Mutations in a nanobody designed against a fungal DUF7053 protein

The starting design was a 126-residue nanobody that set all three of its CDR loops against the strands and adjoining loops of its target, a DUF7053 domain-containing protein from Dothideomycetes. Every structure and binding outcome described here was computed, and none was measured.

Target sequence: MFSFNTTAKLHHVTALPVGTTFEAAMEKLQNHDLLMKLDPELHSYETLAPEDATPNTKRYKVTDHMHALPKGLWESTVTFESQITNTDDGVIWVIKAPLGLVQHTSWTVVRNADAGKGKGKEKAADGEESADGEESTQEQSELSLVEEVEIKASRLLVGTVKSKCEENWRGVHGRFIGHLQGVPVKA

Starting nanobody: QVQLQESGGGLVQAGGSLRLSCAASERINEDMDFGWFRQGPGKEREFAAAIILIIGRTYYADSVKGRFTISRDNDKNTVYLQMNSLKPDDTAVYYCAARKNPRIRYGEREETYDYWGQGTQVTVSS

Co-folded model of the target and the binder:
Amino acid sequence: MFSFNTTAKLHHVTALPVGTTFEAAMEKLQNHDLLMKLDPELHSYETLAPEDATPNTKRYKVTDHMHALPKGLWESTVTFESQITNTDDGVIWVIKAPLGLVQHTSWTVVRNADAGKGKGKEKAADGEESADGEESTQEQSELSLVEEVEIKASRLLVGTVKSKCEENWRGVHGRFIGHLQGVPVKA
Amino acid sequence: QVQLQESGGGLVQAGGSLRLSCAASERINEDMDFGWFRQGPGKEREFAAAIILIIGRTYYADSVKGRFTISRDNDKNTVYLQMNSLKPDDTAVYYCAARKNPRIRYGEREETYDYWGQGTQVTVSS
């Protein structure tokens, strides 16, 4: 590839509402229409023909609104391909967009005891109490949504895409939670 | 039904290298996962390495990280485990495994794999 391509990575964790079952979370997470509509800029999408090499992967041609910069110019759009693969523990969502942008996102449904691992020093799955005020030891088998994002693009573009992901992820996760609770969610 | 056959095992001196191969009997879908597991003398089988083909992501047990590399060839019927800087503790029967549905979090759970090879012995002498 070109010497200007670089990679950025992000990791986000959101606790799911108390009482959410793994099956219920997976049902919503693997609803591709729901997933694509979590993006408030979605204009439309159409399903593309499947590929034999990836039978678990659905392909979509997605059109998003791109708000033109100030000055009342017309709205523009961008079109890209989304490839969404259902997995046993979530989804893999690959976006291939203009200018060589490729974004790999994975969303997994995990138990909270597993979601926080990866501390530098062992935070042991349990037994790490911190008597610091209001902290409670939570031995619940509650679930979390774990999002991992890998963005590969030119050095000039990757920072902008990363910043947008950082700005938007809480809203996206919040809308997903709204669907889990049966609350209508604005696109 | 995918059948897996490992090869490339043998005797090697400490510090040496071996390359294990795992040949699949049928065309491999790009959205399958592959893993390598090993069972040392008197030990339970443990995870060594895994690859998620659809995104090319690899994972390694801490004990082999930096020394082992999992990969595949371009025709996608063979997965490899390149083992460098071998230690006597790496002595084990090495098993190739595959699963039909990809899983994002860690390939270390052997119960998530659908297909298994017969294993190949690797012996690292002092």

Residues are numbered sequentially along each chain, not by an antibody scheme. In CDR1, Asn29, Glu30 and Asp31 lay along the target loop from Ala53 to Asn56. In CDR2, Ile54 rested on target Thr85 and Ile92, Ile55 met target His104, and Arg57 formed a salt bridge with target Glu148. In CDR3, Pro102 to Arg105 followed the target turn at Asp88 and Asp89, held by backbone hydrogen bonds. Each mutant was made from, and compared with, the best design so far, called the template.

Mutating isoleucine 55 to lysine made predicted binding far weaker. The isoleucine had leaned on target His104, and the mutant could not be placed reliably. A flexible, charged side chain may be a poor substitute for a compact hydrophobic one here.

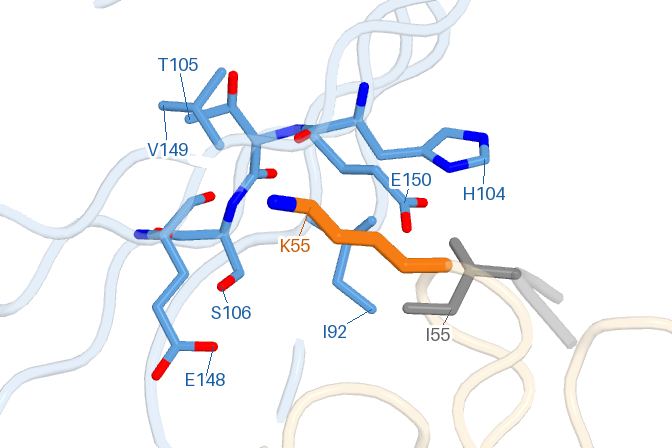
Isoleucine 55 to lysine, overlaid on the template pose near target Ile92 and His104, with the old side chain gray, the new one orange and target residues blue. Here and below, any dashes link polar atoms that lie close in one sampled model; the text goes by what most predictions agree on, which may be fewer bonds.

With arginine 103 changed to proline, the nanobody was much less likely to bind, by the model. The arginine had contacted target Asp89, and no dependable complex emerged without it. Proline restricts the backbone and may have distorted a stretch whose neighbouring residues hydrogen-bonded to the target.

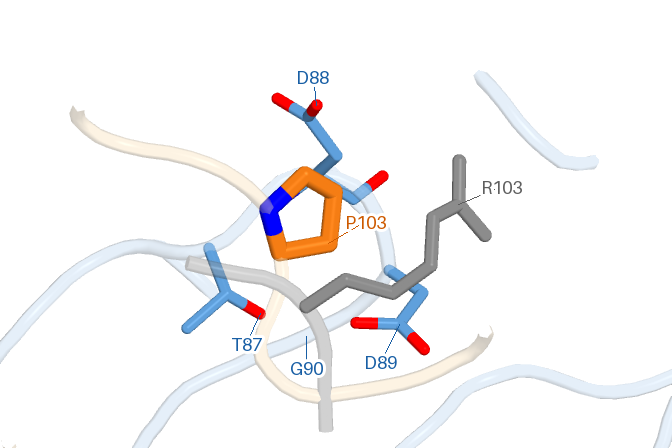
Arginine 103 to proline, overlaid on the template pose beside target Asp88 and Asp89.

The combination of aspartate 31 to glutamate, arginine 105 to tyrosine and tyrosine 106 to threonine was expected to reduce affinity greatly. Asp31 had hydrogen-bonded to the backbone of target Asn56, and Arg105 had reached target Asp89, Thr108, Val110 and Asp114, whereas Tyr106 had no stable partner. The mutant's position was uncertain, and the loss could not be assigned to any one mutation.

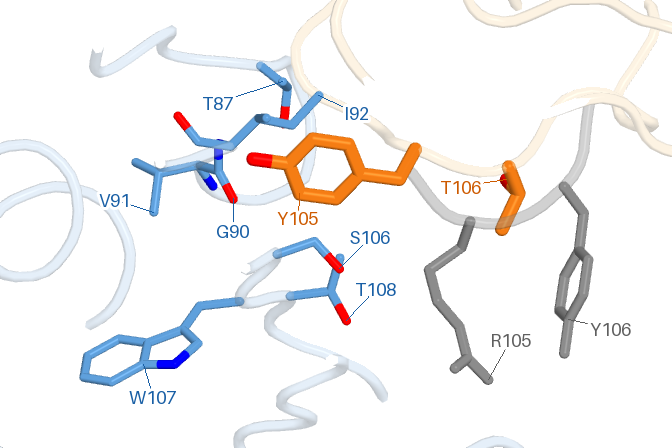
Arginine 105 to tyrosine and tyrosine 106 to threonine, overlaid on the template pose near target Ile92 and Thr108.

Changing arginine 103 to asparagine left predicted binding about the same, and the template was retained. The asparagine only grazed target Asp88 and Asp89, while a few contacts shifted elsewhere. Arginine's charge thus seemed dispensable, which supported a backbone explanation for the proline result.

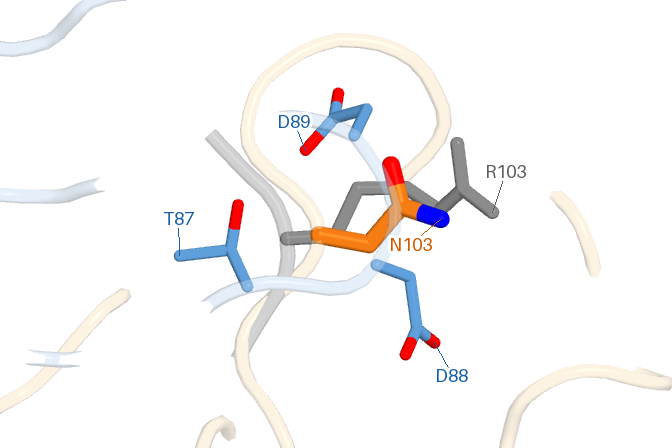
Arginine 103 to asparagine beside target Thr87, Asp88 and Asp89.

Tyrosine 106 to alanine was expected to enhance affinity, and this mutant became the template. Neither side chain held a steady contact with the target. Elsewhere, however, binder Asp31 gained hydrogen bonds to the backbone and side chain of target Thr57, and binder Ile55 reached target Ile92. Removing the bulky ring may have helped indirectly, by letting the loops settle.

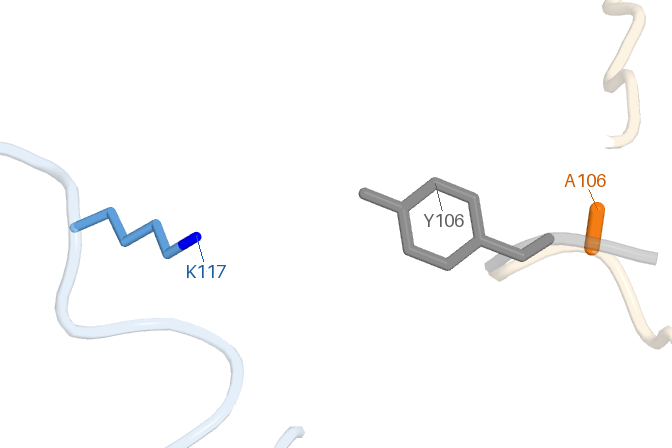
Tyrosine 106 to alanine, shown with target Lys117.

On this template, aspartate 31 to leucine gave far weaker predicted binding. The aspartate had hydrogen-bonded to target Asn56 and Thr57, and the mutant had no well-defined binding mode. Leucine is similarly branched, but its side chain cannot accept hydrogen bonds, which probably explained the loss.

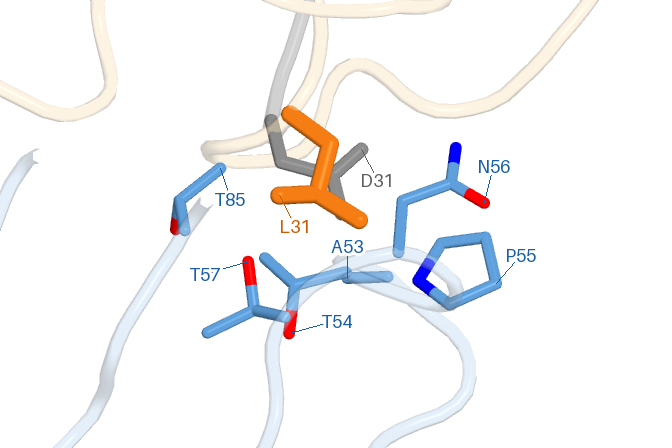
Aspartate 31 to leucine, overlaid on the template pose near target Thr54, Asn56 and Thr57.

Isoleucine 54 to threonine made binding much less likely, by the model. The isoleucine had lain against target Ile92, but the smaller, more polar threonine kept no lasting contact. Binder Ile55 also lost target His104, and binder Asp31 lost its bond to the backbone of target Thr57, suggesting that this hydrophobic contact steadied its surroundings.

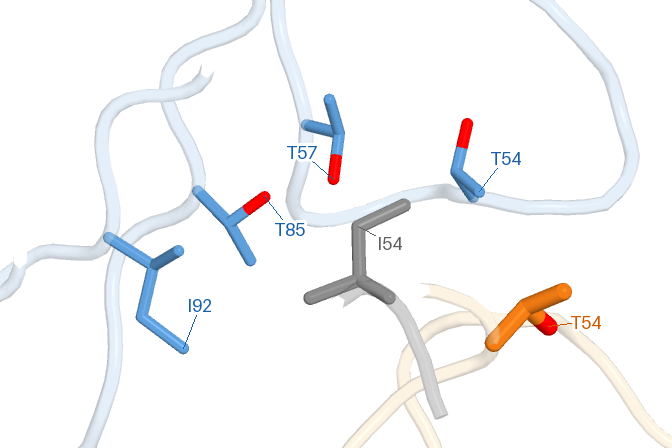
Isoleucine 54 to threonine near target Thr85 and Ile92.

Together, isoleucine 28 to serine, isoleucine 104 to phenylalanine and arginine 105 to isoleucine sharply weakened predicted binding. Ile28 had only brushed target Ala53, but Ile104 had nestled among target Thr87, Gly90, Val91, Ile92 and Ser106, and Arg105 had stretched over target Thr108 and Val110. No reliable pose remained. The CDR3 mutations were the likelier causes, although neither was tested alone.

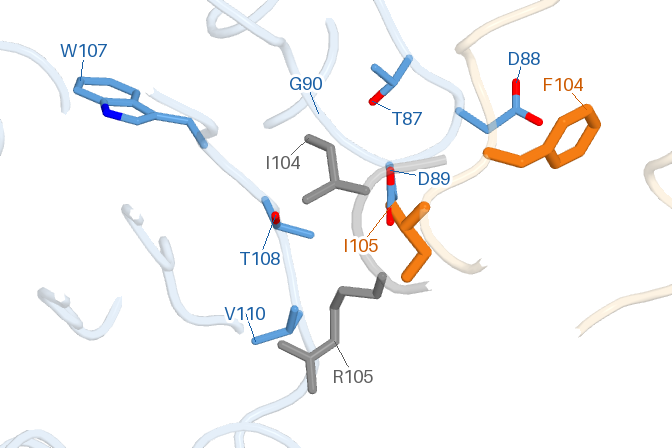
Arginine 105 to isoleucine and isoleucine 104 to phenylalanine, overlaid on the template pose near target Thr87, Thr108 and Val110.

Isoleucine 54 to leucine left expected affinity essentially unchanged and was not carried forward. Leucine kept the contact with target Ile92 and added target Thr85, while binder Asp31 lost a hydrogen bond to target Thr57. Set beside the threonine result, this suggested that hydrophobic bulk mattered more than exact branching.

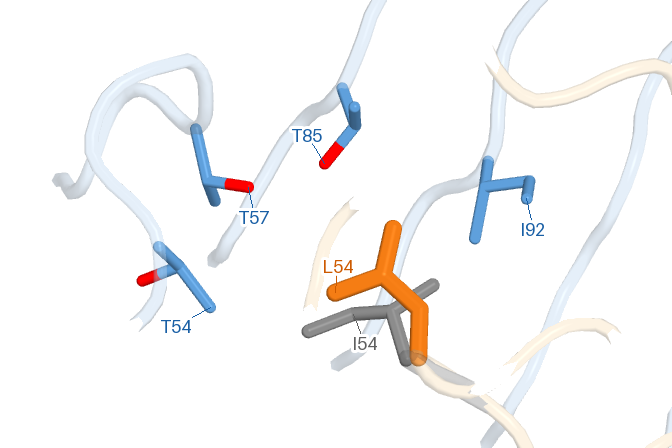
Isoleucine 54 to leucine near target Thr85 and Ile92.

Predicted binding was far weaker after mutation of isoleucine 55 to tyrosine. The isoleucine had touched both Ile92 and His104 of the target, and the mutant found no convincing placement. As lysine had also fared badly, the site may suit a compact aliphatic group better than a long or bulky one.

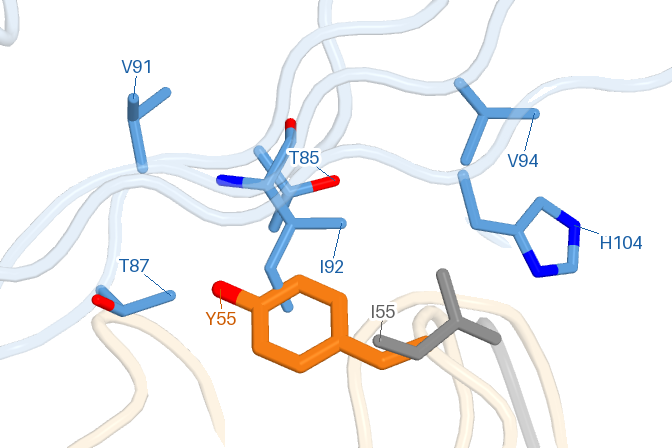
Isoleucine 55 to tyrosine, overlaid on the template pose near target Ile92, Val94 and His104.

A mutant carrying aspartate 31 to tryptophan, asparagine 101 to serine and isoleucine 104 to leucine was much less likely to bind, by the model. Its pose was uncertain. Asn101 had scarcely reached target Asp88, whereas Asp31 and Ile104 had been closely engaged. Losing the aspartate's hydrogen bonds might have been enough, but the separate effects were unresolved.

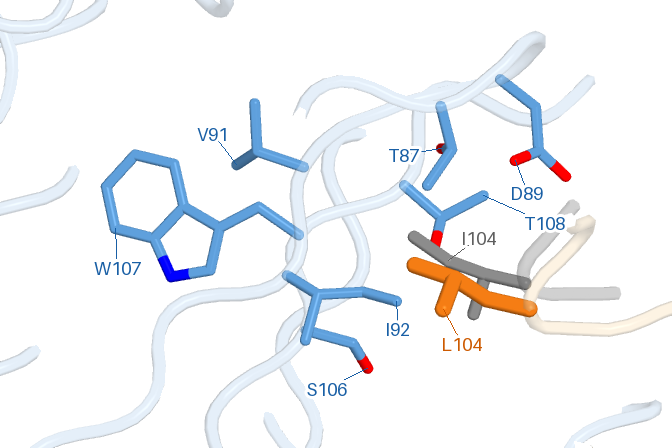
Isoleucine 104 to leucine among target Thr87, Ile92 and Ser106.

Isoleucine 54 to proline was expected to reduce affinity severely. The complex could no longer be modelled with confidence. Proline probably lacked the reach to cover target Ile92 and may also have bent CDR2.

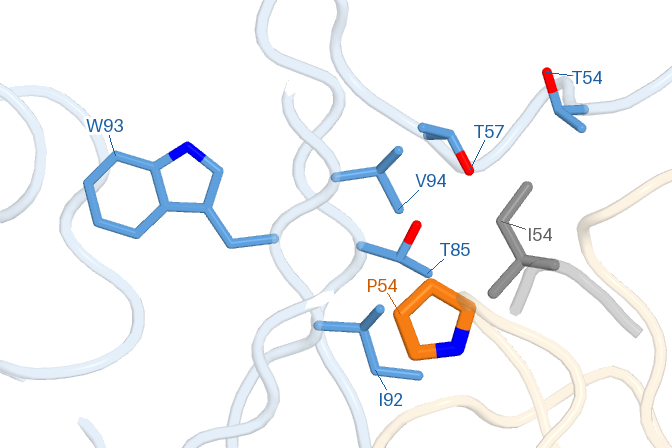
Isoleucine 54 to proline, overlaid on the template pose near target Thr85 and Ile92.

Asparagine 101 to lysine strengthened predicted binding and joined Ala106 in the template. Where asparagine had made only glancing contact with target Asp88, lysine lay along target Asn86, Thr87 and Asp88, and binder Pro102 gained a contact with target Thr85. The longer chain apparently covered more surface, and its charge may have suited the acidic turn, although no salt bridge was seen.

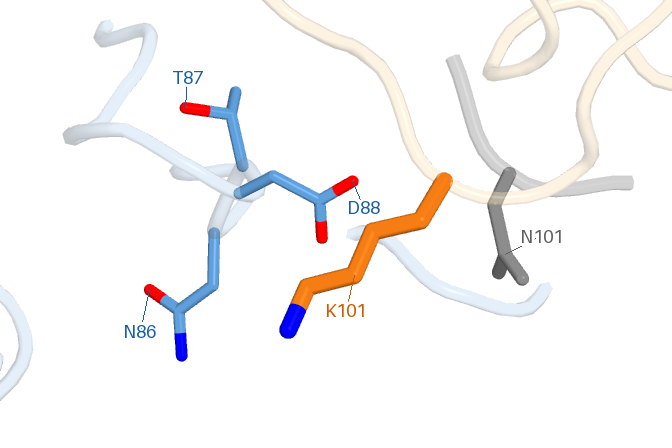
Asparagine 101 to lysine beside target Asn86, Thr87 and Asp88.

Arginine 99 to lysine made the nanobody less likely to bind, by the model, so the template stood. The arginine had no steady target contact, whereas lysine formed a salt bridge with target Asp88, and binder Arg103 gained contacts with target Asp88 and Asp89. However, binder Arg105 lost a salt bridge that it made with target Glu148 in this template, which may have outweighed those gains.

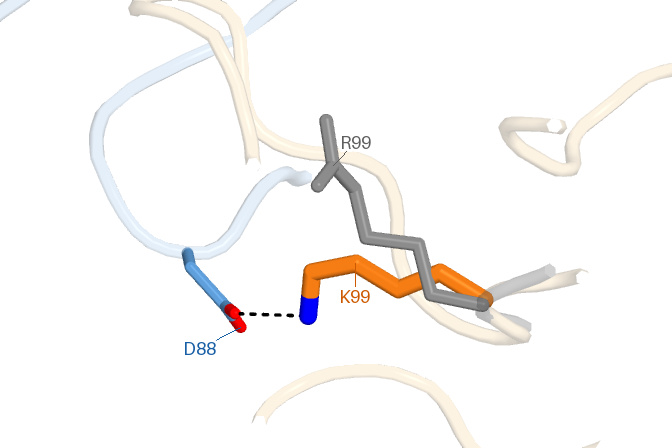
Arginine 99 to lysine beside target Asp88.

When arginine 99 to lysine was combined with glycine 107 to leucine and threonine 112 to valine, predicted binding was stronger, and all three entered the template. Lys99 again paired with target Asp88. Binder Lys100 gained a backbone hydrogen bond to target Asn56, and binder Pro102 exchanged target Thr85 for Asn56. Since Lys99 alone had been unfavorable, one or both of the other mutations presumably made the difference. Neither position steadily touched the target before or after, so the contacts did not explain how.

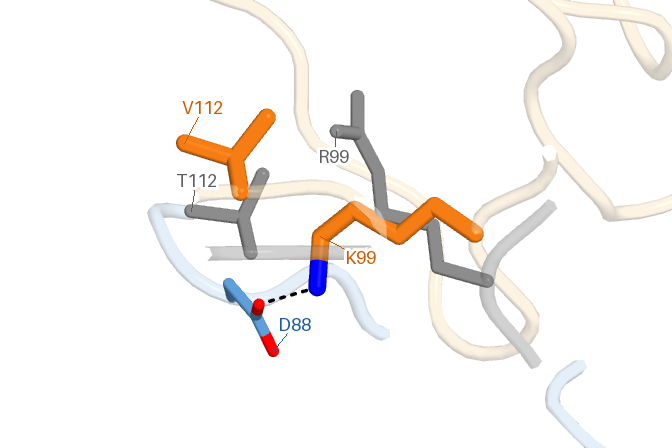
Arginine 99 to lysine and threonine 112 to valine, shown with target Asp88.

Lysine 101 to aspartate was expected to reduce affinity greatly and was not kept. The lysine had run along target Asn86 to Asp88, and the mutant had no trustworthy pose. A short, acidic side chain would probably give up that coverage and be repelled by target Asp88.

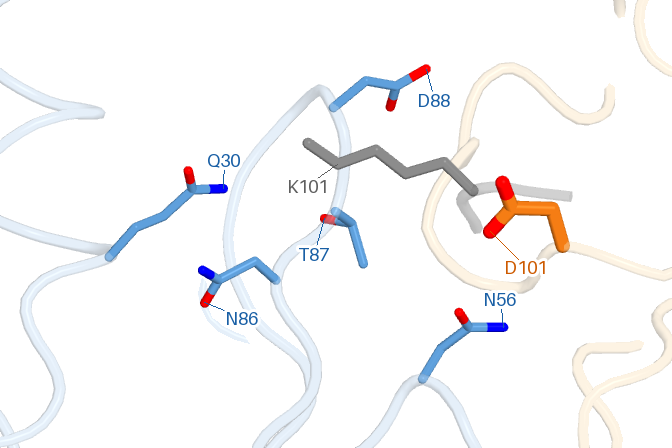
Lysine 101 to aspartate, overlaid on the template pose near target Asn86, Thr87 and Asp88.

The best design overall carried Lys99, Lys101, Ala106, Leu107 and Val112. Its predicted binding was far stronger than that of the starting design, and its interface was modelled with confidence.

Final nanobody: QVQLQESGGGLVQAGGSLRLSCAASERINEDMDFGWFRQGPGKEREFAAAIILIIGRTYYADSVKGRFTISRDNDKNTVYLQMNSLKPDDTAVYYCAAKKKPRIRALEREEVYDYWGQGTQVTVSS

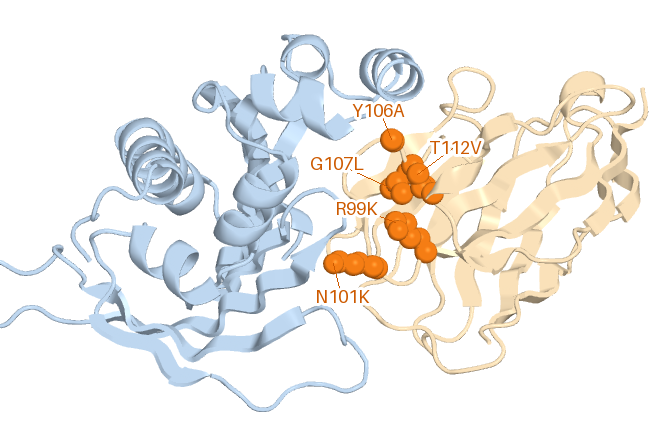
The final complex, with the target pale blue, the nanobody pale orange and side chains that differ from the start as orange spheres.

Taken together, the predictions favored a binder whose CDR3 backbone hydrogen-bonded to the acidic target turn at Asp88 and Asp89, with lysine at binder position 101. They also favored alanine over tyrosine at 106, and lysine at 99 only in company with Leu107 and Val112. Binder Ile104 and Arg105 made broad contacts and seemed worth keeping, although they were changed only in combinations. Outside CDR3, the preferred residues were a hydrogen-bonding aspartate at 31 facing target Asn56 and Thr57, isoleucine or leucine at 54 over target Ile92, and isoleucine at 55 against target His104. The predictions argued against a hydrophobic residue at binder position 31, threonine at 54, proline at 54 or 103, lysine or tyrosine at 55, and an acidic residue at 101.